# Reshaping a minibinder against an IclR-type protein

The target is an HTH iclR-type domain-containing protein from Alphaproteobacteria, possibly just one domain of it.

Target sequence: MEEQQIRTIVQTQIIECLNRFYAIETGMWGGPLHALIIRTVIAGENQGRLYDLSAIANVLDLPLSTVHRKVRELEGMEFLYRQRDGRSTYLRPTSRTCVEMDKSFDEMVGTLRRLYRSPAALMK

Starting binder, 68 residues: RRFNFDFTKGLIVFVAYRTIISYEEGDFEILDELSSDDIGELMEAASKGISFEEFRELVERFREEARQ

The predicted pose of the binder on its target:
Amino acid sequence: MEEQQIRTIVQTQIIECLNRFYAIETGMWGGPLHALIIRTVIAGENQGRLYDLSAIANVLDLPLSTVHRKVRELEGMEFLYRQRDGRSTYLRPTSRTCVEMDKSFDEMVGTLRRLYRSPAALMK
Amino acid sequence: RRFNFDFTKGLIVFVAYRTIISYEEGDFEILDELSSDDIGELMEAASKGISFEEFRELVERFREEARQ
Repeated sequence: MEEQQIRTIVQTQIIECLNRFYAIETGMWGGPLHALIIRTVIAGENQGRLYDLSAIANVLDLPLSTVHRKVRELEGMEFLYRQRDGRSTYLRPTSRTCVEMDKSFDEMVGTLRRLYRSPAALMK
Repeated sequence: RRFNFDFTKGLIVFVAYRTIISYEEGDFEILDELSSDDIGELMEAASKGISFEEFRELVERFREEARQ
């Protein structure tokens, strides 16, 4: 009885968080797929890996044409740029991306704090 | 960087673990003293598949450090 109530509360909070996360991603980057590409590029840089379009498509298991369109949109929004390194051309995040990433994270943290401060959600 | 992990998985697991801790302790303010960086570390750890007990220990350690 009390265990079933806890499961329901957890499910509700997870769904609410996901919906708010998707709303943040849509407002910030254009959508969840844009955010996925940005996060992949940033994670690569932190690990010393640079990605071209084909590598992004392979890592994310997405059609290359889809990645190409989303990357062009992200370039137009000044979130990504291309950098030649020898014979290869790689995706890099802009300084604007770093600023917006911090804002996105701070907004999500604020959402998480508000979510956990609502004991009424635990009762209904 | 705070987004160098599987953010969606980290978010889901973090919310589940955090909610269970709050219920068990009756404490809905367990994040109040933690910085955004501490919360990011907890989400990263959650994304990597730590156990609930390991997560609980991390939360308590970060709360103790925040009080000092």

The binder's first helix lies along the target's helices, with F7, L11, I12, F14 and V15 against a largely hydrophobic surface that includes target I14, L18, F21, F105 and L112. Binder L31 and L34 make backbone hydrogen bonds to target R113, while I39, in the third helix, rests on target V109.

All structures and binding effects here, however believable, are computed rather than measured. Each step mutates the binder and is compared with the reference, the best design up to that point.

1. What do S22A/S36N do to the starting design? Result: predicted binding is improved, and this becomes the reference. In the third helix, S36 only grazed the target, whereas N36 hydrogen-bonds to target D106 and R113 and packs against V109. An amide can both donate and accept hydrogen bonds, which suits these oppositely charged neighbors. In the first helix, A22 gains a contact with target Y116, so either mutation could be contributing.

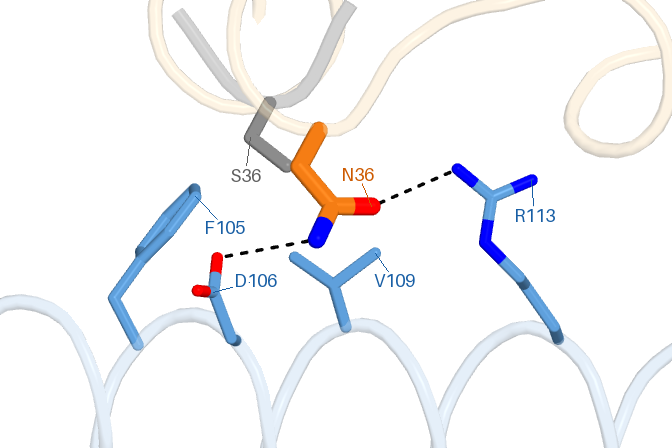
S36N beside target D106, V109 and R113, with the old side chain gray, the new one orange and target residues blue. Here and below, any dashes link polar atoms that lie close in one sampled model; some don't hold up in repeat predictions, and the text doesn't count them.

2. How does R2P/T19I compare? Result: the modelled interaction gets weaker. Near the binder's N-terminus, proline gives up arginine's packing on target F105. In the first helix, I19 still meets target I9 and V10 and adds Q13, but the hydrogen bond between position 19 and target Y116 disappears. Either loss could matter.

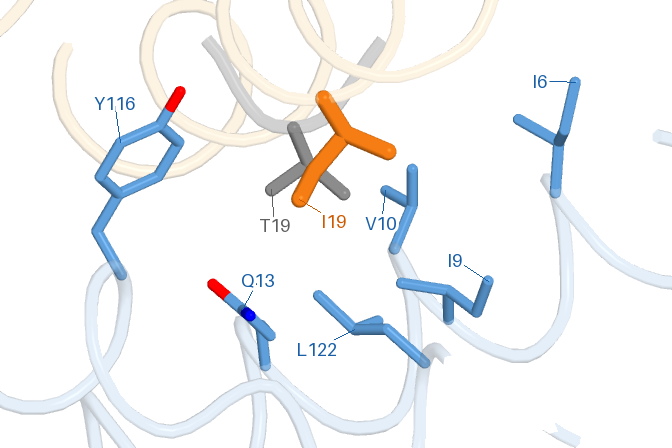
T19I among target I9, V10, Q13 and Y116.

3. What happens with I30L/L34K, in and just after the second helix? Result: the pair is strongly disfavored by the calculation. No reliable binding pose emerges. I30 had no stable target contact, and L34 bonded to target R113 through its backbone. Lysine may sit poorly near that arginine, or the binder's own packing may suffer, but the contacts cannot tell us.

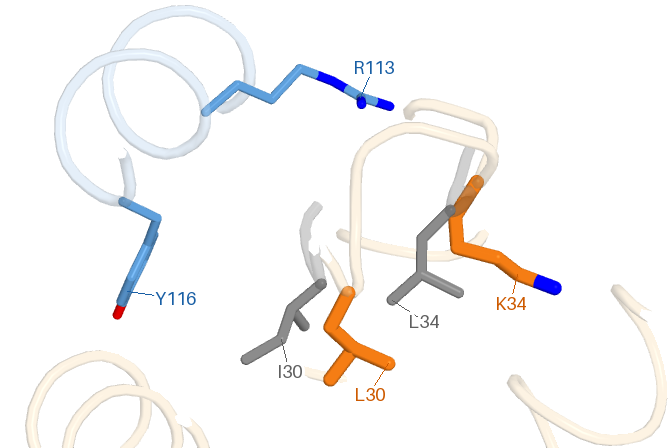
L34K and I30L near target R113 and Y116.

4. And Y23K/I39V? Result: this is a much poorer predicted binder, with no trustworthy placement on the target. Binder Y23 had covered target M1, I6, I9 and L122, and binder I39 lay on target V109. Losing a ring at one site and a carbon at the other plausibly weakens two separate hydrophobic contacts.

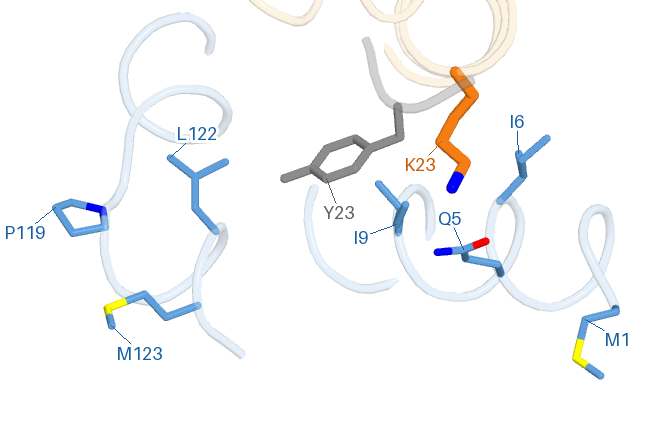
Y23K with target M1, I6, I9 and L122.

5. What comes of L11F/E24S in the first helix? Result: predicted binding is sharply reduced. F11 keeps leucine's contacts with target C17, F21 and L112 but loses M108, and binder T19 and A22 lose theirs with target Y116. Position 24 is marginal before and after. The rigid ring may be shifting the helix.

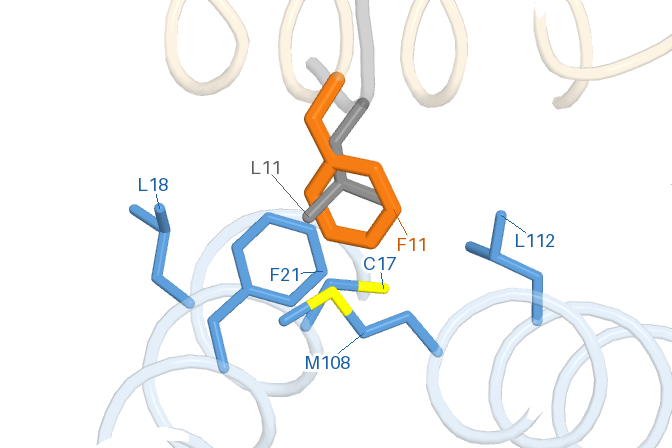
L11F against target C17, F21, M108 and L112.

6. How about F14N/A16L, in the same helix? Result: these mutations are predicted to destabilize the complex severely, and the binder cannot be positioned reliably. F14 had packed on target L112, a poor partner for a polar amide. A16 only skimmed target V10 and I14, though leucine's extra bulk might crowd them.

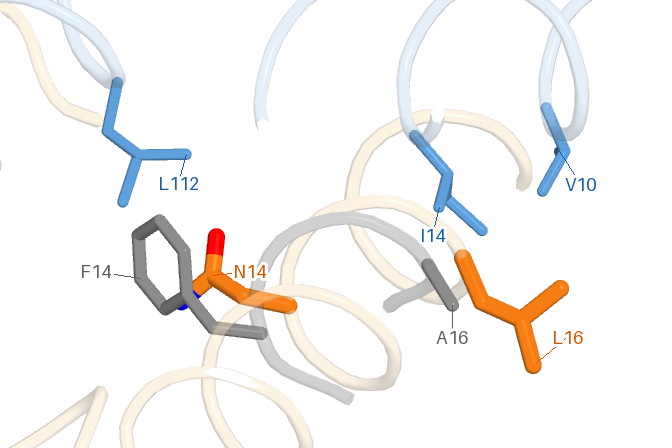
A16L and F14N beside target V10, I14 and L112.

7. What is the effect of E24K/S35T? Result: the modelled interaction gets stronger, and both mutations are carried forward. At position 24 in the first helix, a glancing contact becomes packing against target I6, probably through lysine's long hydrocarbon stem. Loop position 35 merely brushes target R113 either way. The gain comes despite losing the hydrogen bond from binder T19 to target Y116.

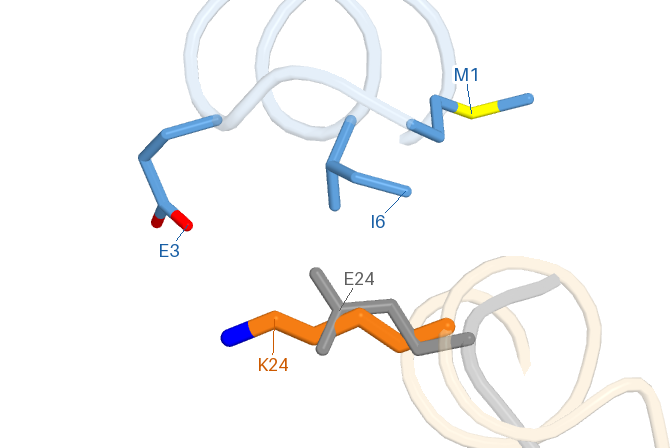
E24K near target M1, E3 and I6.

8. Where does F7R/D32S lead? Result: it gives a poorer predicted binder. F7, in the first helix, lay against the aromatic target residues F21 and F105. Arginine keeps F105, reaches M101 and hydrogen-bonds to S104, but abandons F21, perhaps a bad trade on so greasy a surface. Binder S32 also drops aspartate's faint contact with target R113.

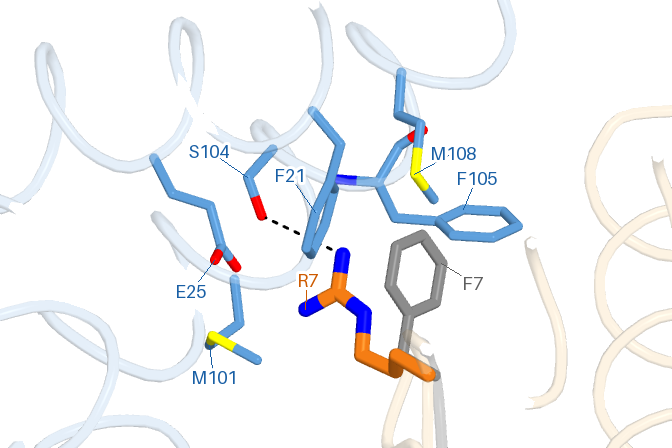
F7R among target F21, M101, S104 and F105.

9. What about T35A/I39M? Result: the calculation heavily disfavors the pair and finds no dependable pose. Binder T35 hardly met target R113, while binder I39 packed on target V109. Both variants that replace this isoleucine fare badly, hinting that its shape matters, though each has a second mutation.

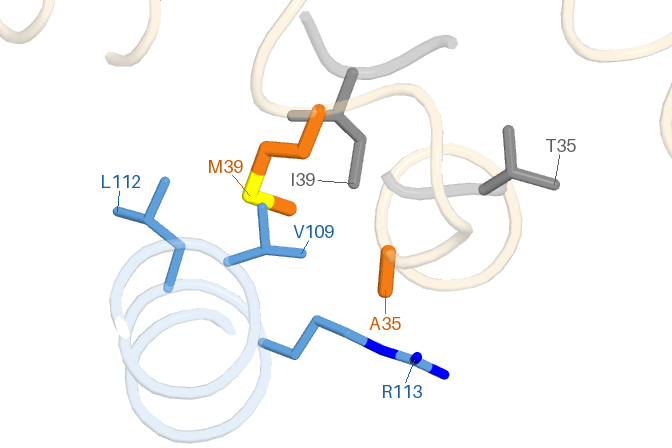
I39M and T35A by target V109, L112 and R113.

10. What do L31V/N36K change? Result: predicted binding is greatly reduced. The model leaves the binder's position uncertain. L31, in the second helix, had packed on target L112 and Y116, which a shorter valine may struggle to reach. Lysine at 36 cannot accept a hydrogen bond from target R113 as asparagine can, and may repel it.

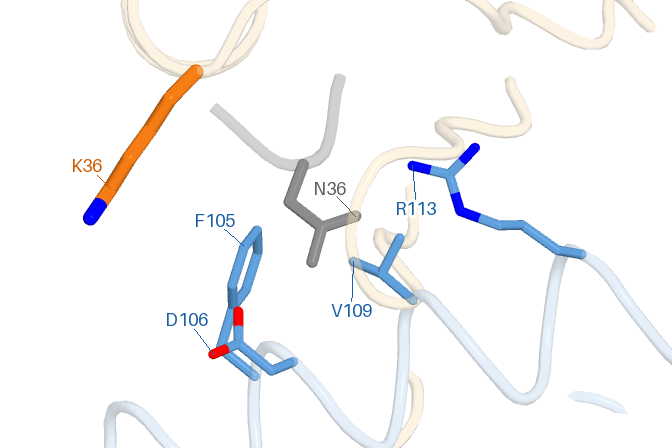
N36K laid onto the reference pose, with target D106, V109 and R113.

11. What follows from two alanines, R18A/L34A? Result: predicted binding is essentially unchanged, and the reference stays. In the first helix, A18 loses arginine's hydrogen bond to target Q13 but still touches Y116. A34 keeps the bond to target R113, which uses the binder's backbone. Neither long side chain seems essential, although new contacts, such as binder F7 with target M108, may compensate.

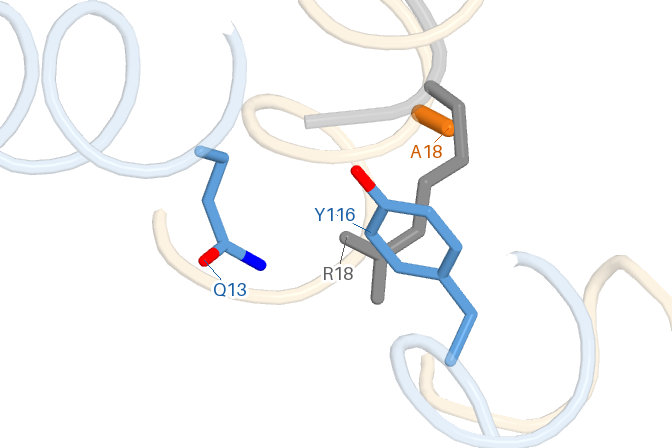
R18A with target Q13 and Y116.

12. How does T19L/L31M fare? Result: the modelled interaction gets much weaker. L19 loses target I9, while M31 trades packing on target Y116 for R113. Binder V15 also leaves target C17, as it did in step 2. Both variants with a larger hydrophobe at 19 do worse, so small, polar threonine may fit best.

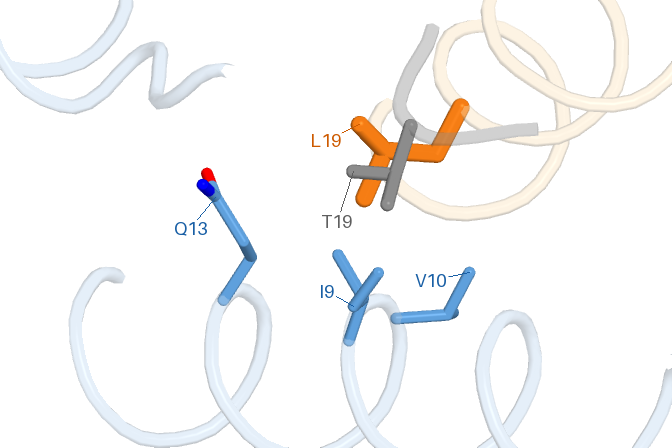
T19L beside target I9, V10 and Q13.

13. And two isoleucines in the first helix, T8I/R18I? Result: the pair is favored by the calculation and makes the new reference. I8 packs on target F21, which threonine only grazed. I18 stays on target Y116 without the hydrogen bond to Q13. Both put nonpolar surface against aromatic rings, a plausible benefit. Binder T19 also hydrogen-bonds to target Y116, and binder D32 engages target R117.

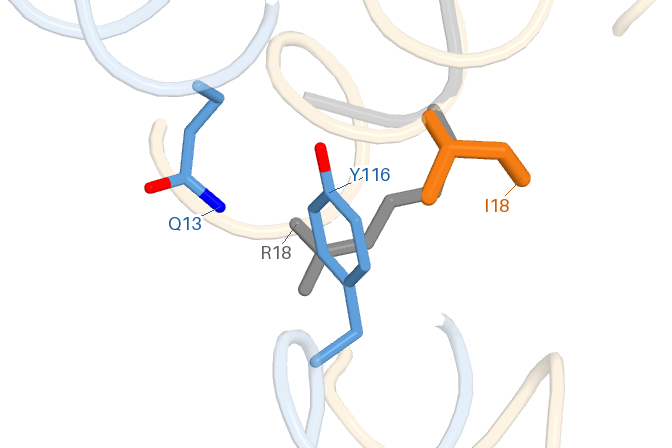
R18I next to target Q13 and Y116.

14. What does Y23W/D32N bring? Result: the calculation rates it about level with the reference, which is kept. Tryptophan lets go of target M1 but spreads across Q5, I6, I9, L122 and M123. Meanwhile, neutral N32 loses aspartate's salt bridge to target R117. A gain and a loss may be cancelling.

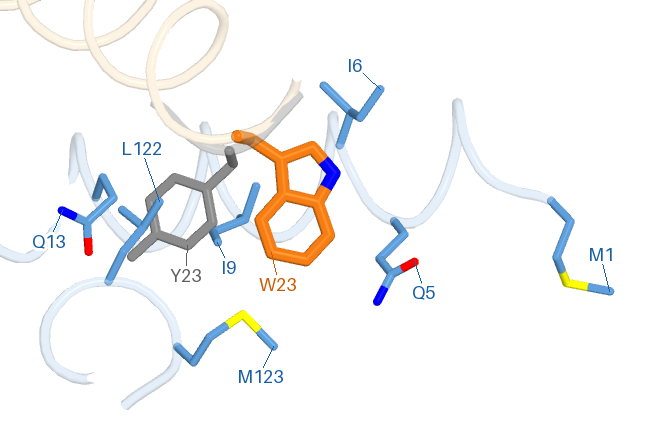
Y23W with target M1, Q5, I6, I9, L122 and M123.

15. What happens with A16I/L31R? Result: the pair is predicted to destabilize the complex considerably. I16 packs on target I14, and R31 hydrogen-bonds to the backbone of target Y116 but no longer packs on L112. Binder L11, I12 and V15 lose target M108, L18 and C17, respectively. The new contacts seem to come at the expense of the first helix's fit.

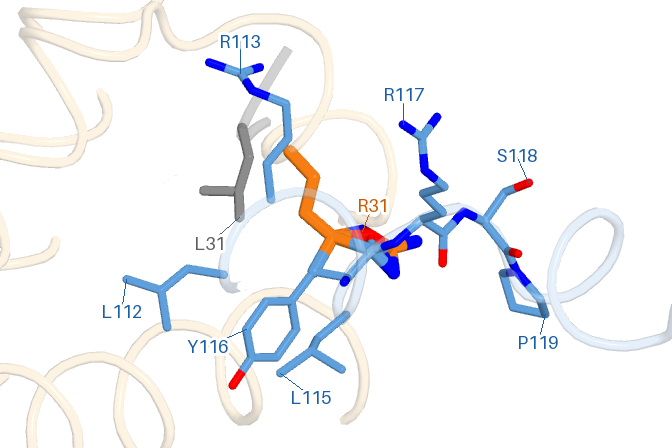
L31R among target L112, R113, Y116 and R117.

16. How does I8E/L11V compare? Result: predicted binding barely moves, and neither mutation is kept. E8 leaves target F21, and the smaller V11 retains F21 but loses M108 and L112. Rearrangements may offset this: binder R2 forms a salt bridge with target D102, and binder F7 shifts from target F105 to R39 and M108.

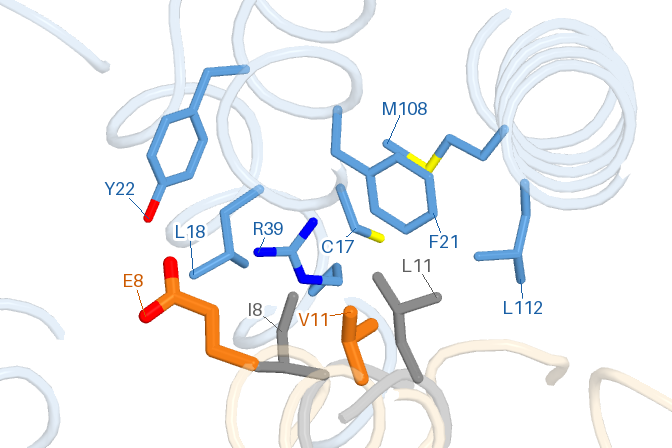
L11V and I8E near target F21, R39, M108 and L112.

17. What if I8T/K24E restores two starting residues? Result: predicted binding is reduced. Binder positions 8 and 24 lose their packing on target F21 and I6, and neither finds a stable alternative. At least one of those contacts probably helps. Since step 16 tolerated losing I8, K24 may matter more, but this is not isolated.

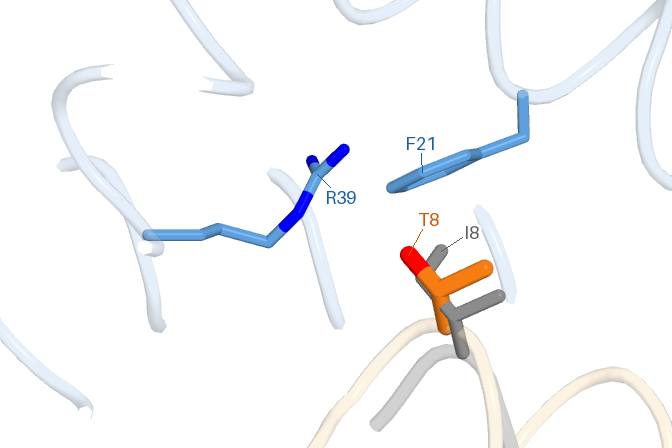
I8T by target F21 and R39.

18. What comes of F14Y/M43E? Result: the variant is a far poorer predicted binder, without a credible pose. Binder F14 had packed on target L112, and M43, in the third helix, lay at the fringe of target F105 and L112. Adding a hydroxyl and a charge near this hydrophobic patch is probably costly, and may also disturb the binder's own core.

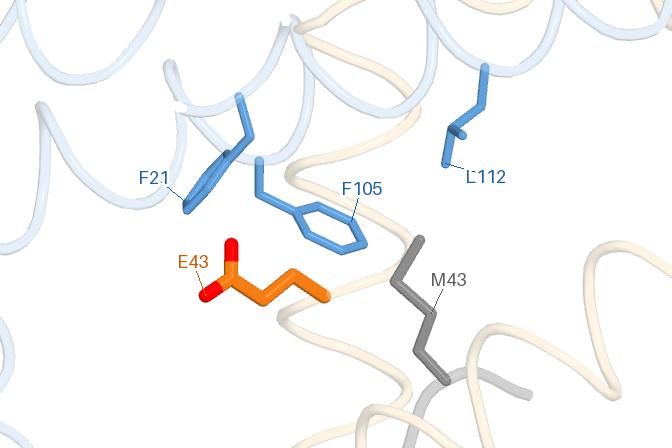
M43E placed on the reference pose, with target F21, F105 and L112.

The best design overall comes from step 13 and carries T8I/R18I/S22A/E24K/S35T/S36N. It is a much better predicted binder than the start, with a confidently modelled interface.

Final sequence: RRFNFDFIKGLIVFVAYITIIAYKEGDFEILDELTNDDIGELMEAASKGISFEEFRELVERFREEARQ

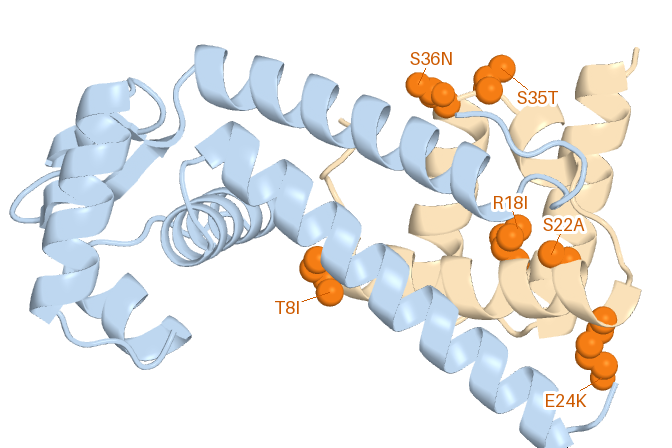
The final complex, with the target pale blue, the binder pale orange and the side chains that differ from the start as orange spheres.

So what does this target want? Mutations came in pairs, which makes single-position lessons tentative, but the predictions favor a hydrophobic first helix. Binder F7, I8, L11, I12, F14 and V15 cover the surface around target I14, F21, F105 and L112, with leucine or perhaps valine at 11. Further along, they favor threonine at 19, an aromatic ring at 23 over target I9, and lysine at 24 against target I6. Position 18 can be nonpolar beside target Y116.

Beyond that helix, the predictions favor leucine at binder 31 against target L112 and Y116, and isoleucine at binder 39 on target V109. Polar contacts complete the interface: binder N36 bridges target D106 and R113, binder D32 pairs with target R117, and the backbone at binder 31 and 34 holds target R113.

They disfavor variants with extra bulk at binder 11, 16 or 19, added polarity at 7, 14 or 43, lysine at 23, 34 or 36, or any of the tested replacements for L31 and I39.